The target is a PRC-barrel domain-containing protein from Ermolyevavirinae.

Target sequence: MNKFKCVASSIRPDRNGNAFTLESIKKFENLEKPILVNYDQSRVVGRVTDAEVVDGKLIVSGELVVDITDLFVAPSFRSIDAYVEPDSDTLVHTNIEVMSYGLTTSHSDYEATPVEFLKED

Starting antibody Fv, numbered sequentially along each chain: VH: QVQLVQSGAEVKKPGSSVKVSCKASGYNFINYAISWVRQAPGQGLEYLGYIDPDDGETNYNEKFKGRVTITADKSTSTAYMELSSLRSEDTAVYYCARLQVVGGILFRMDVWGQGTMVTVSS VL: DVVMTQSPLSLPVTLGQPASISCRSSQSLVNSHGITMLNWFQQRPGQSPRRLIYKGSSRLSGVPDRFSGSGSGTDFTLKISRVEAEDVGVYYCMQLLQLQLTFGQGTKLEIK

In silico complex, binder last:
């Protein structure tokens, strides 16, 4: 297993016009969740073992079975409540259920960073 | 790249059924509903229904209730629309489009498939 | 069901001149949060519909500023300040207030 760290998401509206409130994105904190390929529960490729929101950014670390660069770890969630922002084409998610993370080459969040593999522990 | 890719054109006889597929890519399939809209030659857009792939909930246009069935397969990120008891008036281009449904709010319809021509003739 | 009525259904326009398309709903499209639940779409010949305007008056990124939406409640207008050749197509309004999504009949814009 290869240890990694990255920015997974943020409170900034993404390229699909979705945003988290700070309260909703903080629901990812202190949860350990699997990392899936194409959001497929049968295709687990790692796990997030630590998640923290800092400066409106969801910073995650954990382990992956791959060591390939230029990949992103993106949150997966189910939205329970949201509102349409008055001044933009943005849906703001105020209440969510945390599901998992996805390993992807196609990230939607403008603040997301590629997986950075950490030196041995 | 968010995209919806539909199955190819179909030619059908009256009284038969057609099933059109819509494969989603580039986003988390369960986070958006897939809606279906048709357009007869030279005519306007007509809503058929949608499915929420997360829980399988559907909504159908009353005009087509009983003839249209919309389903989704999470494992392949594909939605399907089946129209039964076809008539010549069902000749149209059928589109799928991404719709967002959260807490009773309907929003977007921002990404459309390329369309599938269905021709019903004897 | 919310009935959406567009006028005119056919709109021939000289290049460089303005165009105006009307859409009327059978009931207010303002939701409980004060948001107008109306989209405008453009469908160029042979293409899928493309969203231009959301919330009645808000232009999507990448849509030229010659397009503008206005109106409130039940009466809405899409304007093109100077029609260009690429604007040829059919324009639809659509309400998203209620689950039975409904479109206007469409307005075919042509260059005369």
């Amino acid at each position: 297993m290869n240890k990694f760290k990255c920015v997974a998401s943020s409170i900034r509206p993404d390229r699909n016009g979705n945003a988290f409130t700070l309260e909703s994105i903080k629901k990812f904190e202190n949860l350990e969740k699997p990392i899936l390929v194409n959001y497929d529960q049968s295709r687990v490729v790692g796990r997030v073992t630590d998640a923290e929101v800092v400066d409106g950014k969801l910073i995650v670390s954990g382990e992956l079975v791959v060591d390939i660069t230029d990949l992103f770890v993106a949150p997966s969630f189910r939205s329970i409540d949201a509102y349409v922002e008055p001044d933009s084409d943005t849906l703001v998610h105020t209440n969510i259920e945390v599901m998992s993370y996805g390993l992807t080459t196609s990230h939607s969040d403008y603040e997301a960073t590629p997986v950075e593999f950490l030196k041995e522990d | 790249q968010v995209q919806l890719v539909q199955s190819g054109a179909e030619v059908k006889k009256p009284g038969s059924s057609v099933k059109v597929s819509c494969k989603a890519s580039g986003y988390n399939f369960i986070n958006y509903a897939i809606s279906w809209v048709r357009q007869a030659p030279g005519q306007g857009l007509e809503y058929l229904g949608y499915i929420d792939p997360d829980d399988g909930e559907t909504n159908y246009n009353e005009k087509f209730k009983g003839r249209v069935t919309i389903t989704a397969d999470k494992s392949t990120s594909t939605a399907y629309m089946e129209l039964s008891s076809l008539r010549s008036e069902d000749t149209a281009v059928y589109y799928c489009a991404r719709l967002q449904v959260v807490g009773g709010i309907l929003f977007r319809m921002d990404v459309w498939g390329q369309g599938t021509m269905v021709t019903v003739s004897s | 069901d919310v009935v959406m009525t567009q006028s005119p259904l056919s709109l021939p326009v000289t290049l460089g001149q303005p165009a105006s398309i009307s859409c009327r709903s059978s009931q207010s499209l303002v939701n409980s949060h004060g948001i107008t639940m109306l989209n405008w779409f453009q469908q160029r010949p042979g293409q899928s519909p493309r969203r231009l305007i959301y919330k009645g008056s808000s232009r999507l990124s990448g849509v030229p500023d010659r397009f503008s939406g206005s109106g409130s409640g039940t009466d809405f207008t899409l304007k093109i300040s100077r029609v260009e050749a690429e604007d040829v197509g059919v324009y639809y309004c659509m309400q998203l207030l209620q689950l039975q999504l409904t479109f206007g009949q469409g307005t075919k814009l042509e260059i005369k």

Every structure and binding outcome here is computed rather than measured.

Light-chain His33, in CDR-L1, has no stable contact with the target. Does H33R weaken binding?

Prediction: No, binding looks unaffected. The arginine only grazes target Tyr83, probably too lightly to matter. The starting antibody remains the working design.

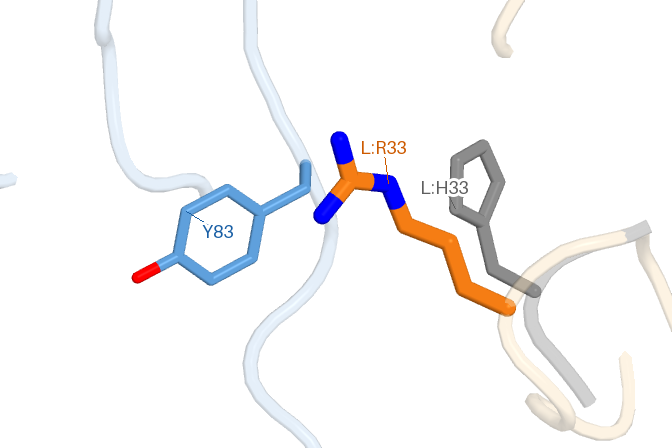
Light-chain H33R near target Tyr83, with the old side chain gray, the new one orange and target residues blue. In every panel, a dashed line is a polar contact in that particular model; some don't hold up in repeat predictions, and the text doesn't count them.

Heavy-chain Gln100, in CDR-H3, hydrogen-bonds to target Asn18 and rests against Leu91. Rate Q100H: helps, hurts, or neutral?

Prediction: It hurts badly, and the mutant is dropped. Histidine keeps the Leu91 contact but loses the hydrogen bond. Its rigid ring probably cannot place a polar atom where glutamine's flexible amide does.

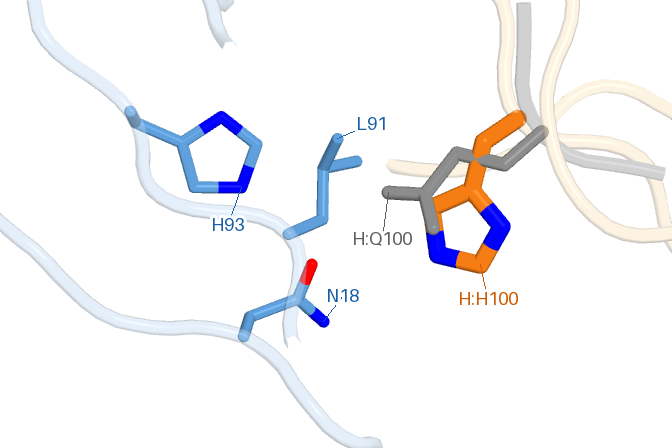
Heavy-chain Q100H with target Asn18, Leu91 and His93.

Heavy-chain Asp54, in CDR-H2, lies against target Arg78 and forms a salt bridge with it. Is a colleague right that the D54W mutant binds more poorly than the working design?

Prediction: No, binding is comparable, and the change is not kept. Tryptophan leans on target Arg78 and Met99 while heavy-chain Asp52 takes over the salt bridge, which may offset the lost charge.

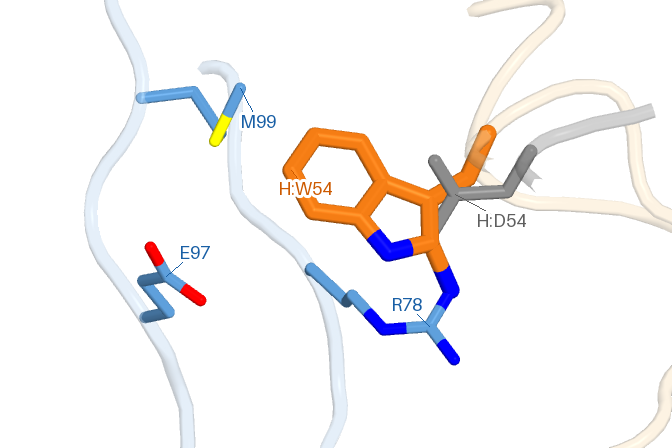
Heavy-chain D54W with target Arg78, Glu97 and Met99.

Heavy-chain Asn28, in CDR-H1, sits against target Tyr39 and hydrogen-bonds to Ser76. Does N28G help or hurt?

Prediction: It hurts, so asparagine stays. With no side chain, glycine loses the bond and scarcely reaches Tyr39. It may also loosen the loop, since nearby heavy-chain Asn31 loses its bond to target Phe77.

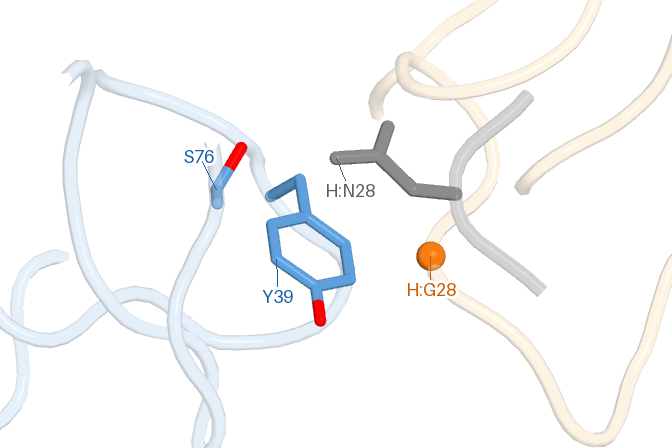
Heavy-chain N28G with target Tyr39 and Ser76.

Heavy-chain Asn31, in CDR-H1, hydrogen-bonds to the backbone of target Phe77. Would N31Q strengthen the antibody's grip?

Prediction: Yes, it strengthens binding, and the change enters the working design. Glutamine keeps the bond and also settles against Phe77. Its extra methylene seems to add reach while preserving the amide chemistry.

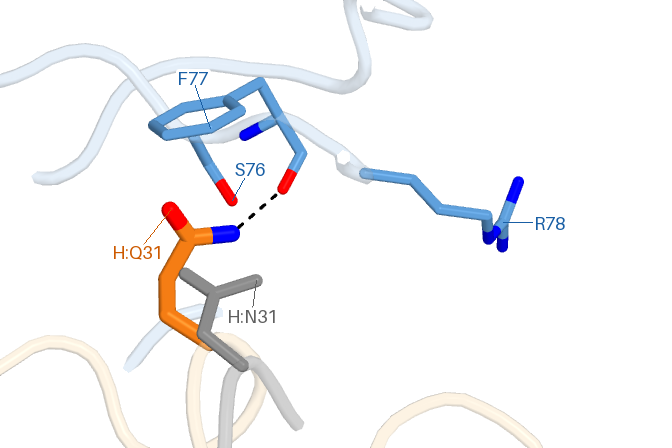
Heavy-chain N31Q with target Ser76, Phe77 and Arg78.

Heavy-chain Ile105, in CDR-H3, only brushes target Ala82 and Val84. True or false: the I105R mutant would outperform the working design.

Prediction: True, and the change is carried forward. Arginine forms a salt bridge with target Asp81 and a hydrogen bond to the Ala82 backbone. A long, positive side chain apparently suits this acidic strand better than a shorter hydrophobic one.

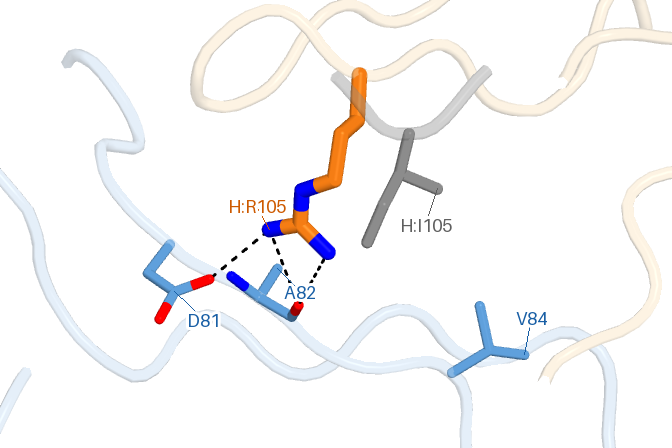
Heavy-chain I105R with target Asp81, Ala82 and Val84.

Heavy-chain Asp54 now pairs with target Arg78 and touches Met99, while light-chain His33 has no lasting partner. Does combining heavy-chain D54M with light-chain H33R weaken binding?

Prediction: No, it strengthens it, and both changes join the working design. Methionine lies along target Arg78, the new arginine forms a salt bridge with target Asp81, and heavy-chain Gly103 gains a backbone-to-backbone bond with target Ser79. H33R alone is neutral in the starting antibody, but the background now differs, so neither change can take sole credit.

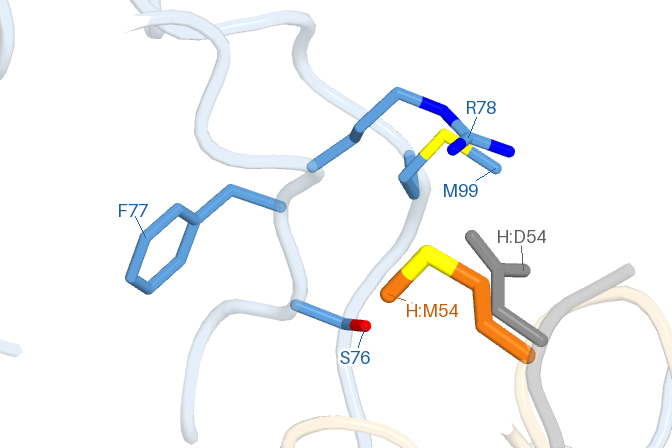
Heavy-chain D54M with target Ser76, Phe77, Arg78 and Met99.

Heavy-chain Val102, in CDR-H3, nestles against target Ser79, Asp81 and Ala82, and light-chain Arg33 pairs with that same aspartate. Rate heavy-chain V102L plus light-chain R33N: helps, hurts, or neutral?

Prediction: It hurts, and neither change is kept. Both positions lose contact with target Asp81, and heavy-chain Gly103 loses its backbone bond. The bulkier leucine, the missing charge or both could be responsible.

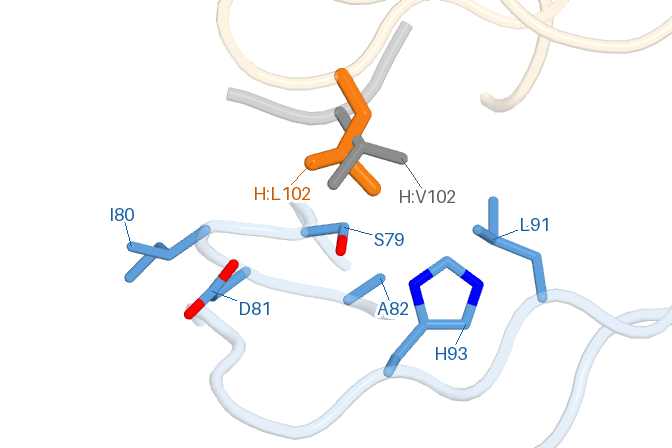
Heavy-chain V102L with target residues including Ser79, Asp81 and Ala82.

Light-chain Leu97, in CDR-L3, makes no consistent target contact. A colleague expects L97Y to bind more poorly than the working design. Is that so?

Prediction: No, the two are comparable, and leucine stays. Tyrosine finds no partner either, presumably because the position lies too far from the target.

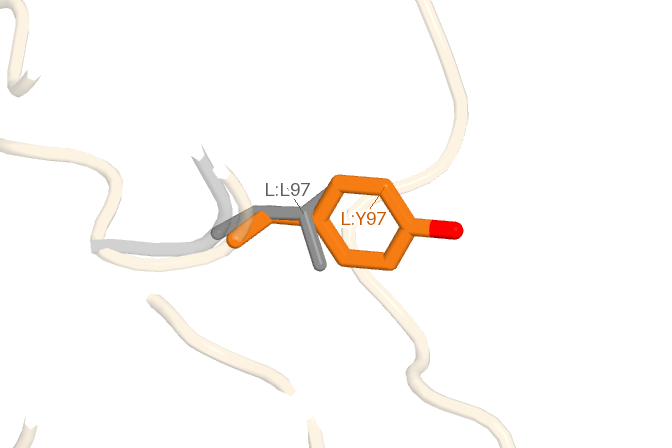
Light-chain L97Y, with no target residue close enough to draw.

Heavy-chain Gly26, in CDR-H1, skims target Ser106. Heavy-chain Arg108, in CDR-H3, hydrogen-bonds to target Asn18 and the backbones of Asn16, Gly17 and Asp89, forms a salt bridge with Asp89, and rests on Leu91. Does G26L with R108T help or hurt?

Prediction: It hurts severely, and the mutant is discarded. Leucine still only skims Ser106, while threonine holds none of arginine's contacts. Heavy-chain Arg105 and light-chain Arg51 also lose their salt bridges. The vanished arginine network is the likelier cause, though this mutant alone cannot separate the changes.

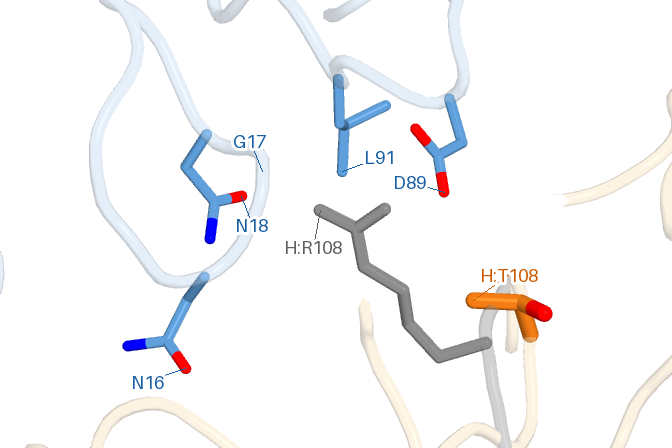
Heavy-chain R108T with target Asn16, Gly17, Asn18, Asp89 and Leu91.

Heavy-chain Gln31 hydrogen-bonds to target Ser76 and the Phe77 backbone and lies against Phe77, while heavy-chain Arg108 holds its network around target Asn18 and Asp89. Would Q31N with R108H tighten the grip?

Prediction: No, it weakens the grip greatly, and the working design stands. The shorter asparagine only grazes target Pro75 through Phe77. Histidine keeps just the Asp89 backbone bond and the Leu91 contact. Lost reach at either position could contribute.

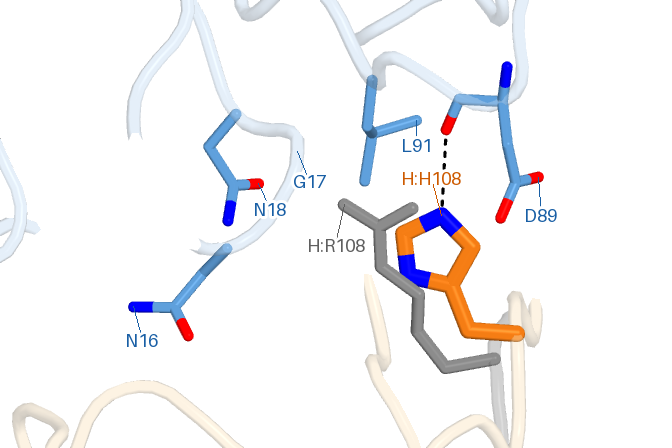
Heavy-chain R108H with target Asn16, Gly17, Asn18, Asp89 and Leu91.

Heavy-chain Arg108 links the target's Asn16 to Asn18 stretch with its Asp89 and Leu91. True or false: R108F alone would outperform the working design.

Prediction: False, it would underperform, so arginine stays. Phenylalanine meets target Val84 instead, and heavy-chain Gln100 loses its bond to Asn18. A nonpolar contact seems unable to replace arginine's charge and hydrogen bonds.

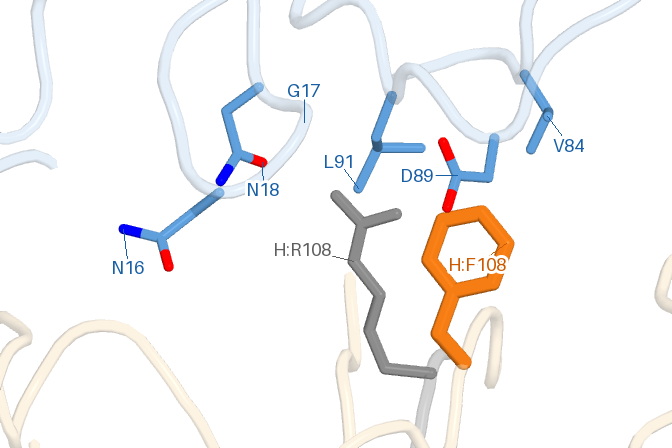
Heavy-chain R108F with target residues including Asn18, Val84 and Asp89.

Heavy-chain Gln31 engages target Ser76 and Phe77 through hydrogen bonds and close packing. Does Q31Y weaken binding?

Prediction: Yes, by a wide margin, and glutamine is retained. Tyrosine presses against Ser76 and Phe77 and bonds to the target backbone from Pro75 to Phe77, so its own contacts do not explain the drop. Heavy-chain Ser75, Gly103 and Arg108 each lose a hydrogen bond, hinting that the large ring shifts the wider fit.

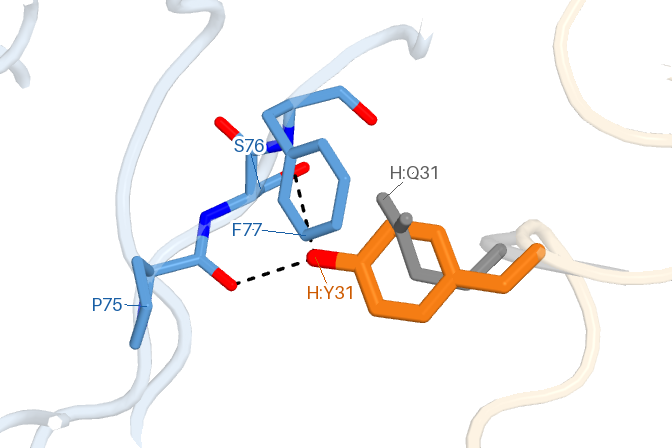
Heavy-chain Q31Y with target Pro75, Ser76 and Phe77.

Heavy-chain Gly26 makes only glancing contact with target Ser106. Rate G26L on its own: helps, hurts, or neutral?

Prediction: Neutral, and the change is left out. Leucine now rests on Ser106 to no evident benefit. This points to R108T as the source of the large loss when the two are combined.

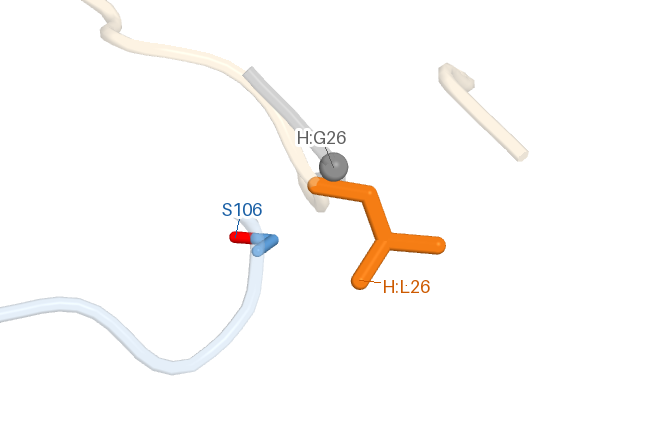
Heavy-chain G26L with target Ser106.

Heavy-chain Asn28 sits against target Tyr39, and heavy-chain Arg108 spans the target's Asn18 and Asp89 regions. Is it true, as a colleague thinks, that N28D with R108Y binds more poorly than the working design?

Prediction: Yes, far more poorly, and both changes are dropped. Aspartate keeps the Tyr39 contact and adds a bond to target Ser76, but the new tyrosine hardly reaches target Val84, Asp89 and Leu91. Losing arginine again is a plausible cause, although N28D may contribute.

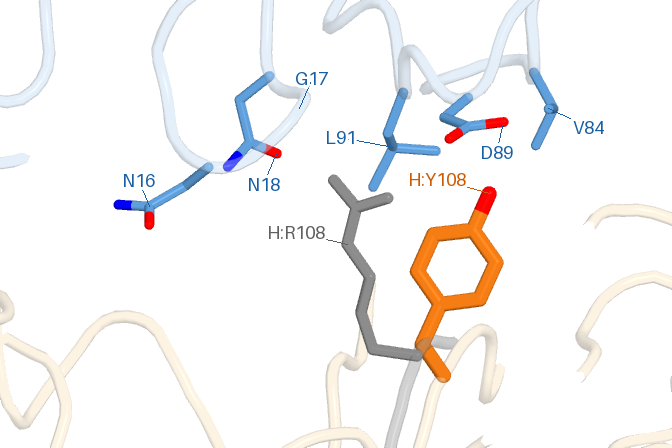
Heavy-chain R108Y with target residues including Val84, Asp89 and Leu91.

Light-chain Arg33 forms a salt bridge with target Asp81. Does R33Y help or hurt?

Prediction: Neither, so arginine remains. Tyrosine hydrogen-bonds to Asp81, suggesting that a neutral donor with enough reach can stand in for the charge.

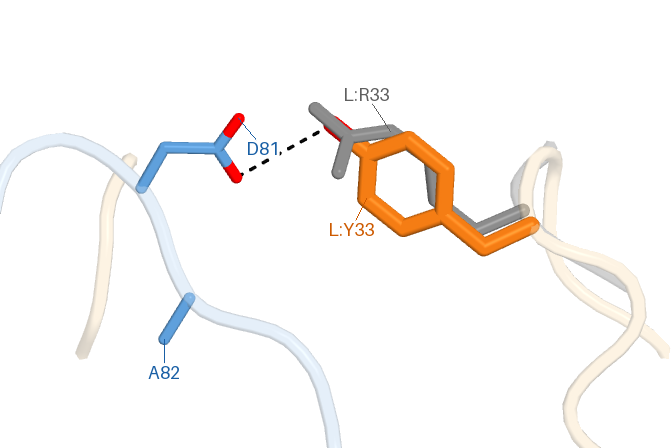
Light-chain R33Y with target Asp81 and Ala82.

The best design overall carries heavy-chain N31Q, D54M and I105R with light-chain H33R. It is predicted to bind far better than the starting antibody, with a confidently modeled interface.

Final sequence: VH: QVQLVQSGAEVKKPGSSVKVSCKASGYNFIQYAISWVRQAPGQGLEYLGYIDPMDGETNYNEKFKGRVTITADKSTSTAYMELSSLRSEDTAVYYCARLQVVGGRLFRMDVWGQGTMVTVSS VL: DVVMTQSPLSLPVTLGQPASISCRSSQSLVNSRGITMLNWFQQRPGQSPRRLIYKGSSRLSGVPDRFSGSGSGTDFTLKISRVEAEDVGVYYCMQLLQLQLTFGQGTKLEIK

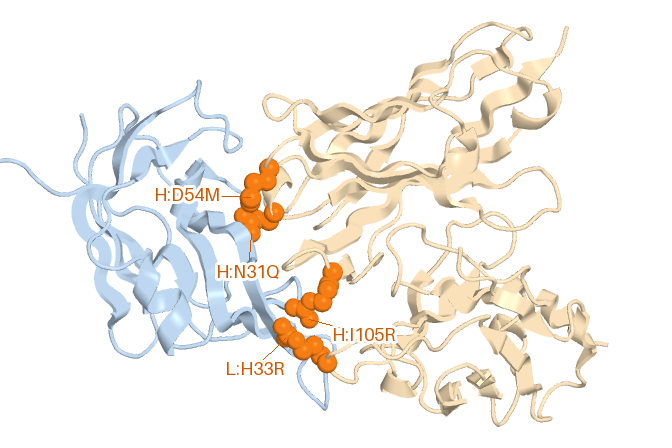
The final complex, with the target pale blue, the binder pale orange and side chains that differ from the start as orange spheres.

Against this target, the predictions favor a polar core in CDR-H3. Heavy-chain Arg108 ties the target's Asn16 to Asn18 stretch to its Asp89, and heavy-chain Gln100 adds an amide bond partner for Asn18. Target Asp81 is well served by long hydrogen-bond donors: arginine at heavy-chain 105, and arginine or tyrosine at light-chain 33. In CDR-H1, the predictions favor glutamine at heavy-chain 31, where asparagine seems too short and tyrosine too bulky, and a side chain at heavy-chain 28 to meet target Tyr39. Heavy-chain 54 can face target Arg78 with a large nonpolar side chain in place of an acid.

The predictions argue against replacing heavy-chain Arg108 with threonine or a ring, putting histidine at heavy-chain 100, or cutting heavy-chain 28 back to glycine. They also disfavor giving up the target Asp81 contacts of heavy-chain Val102 and light-chain Arg33 together. Extra bulk at the margins, at heavy-chain 26 or light-chain 97, brings no expected gain.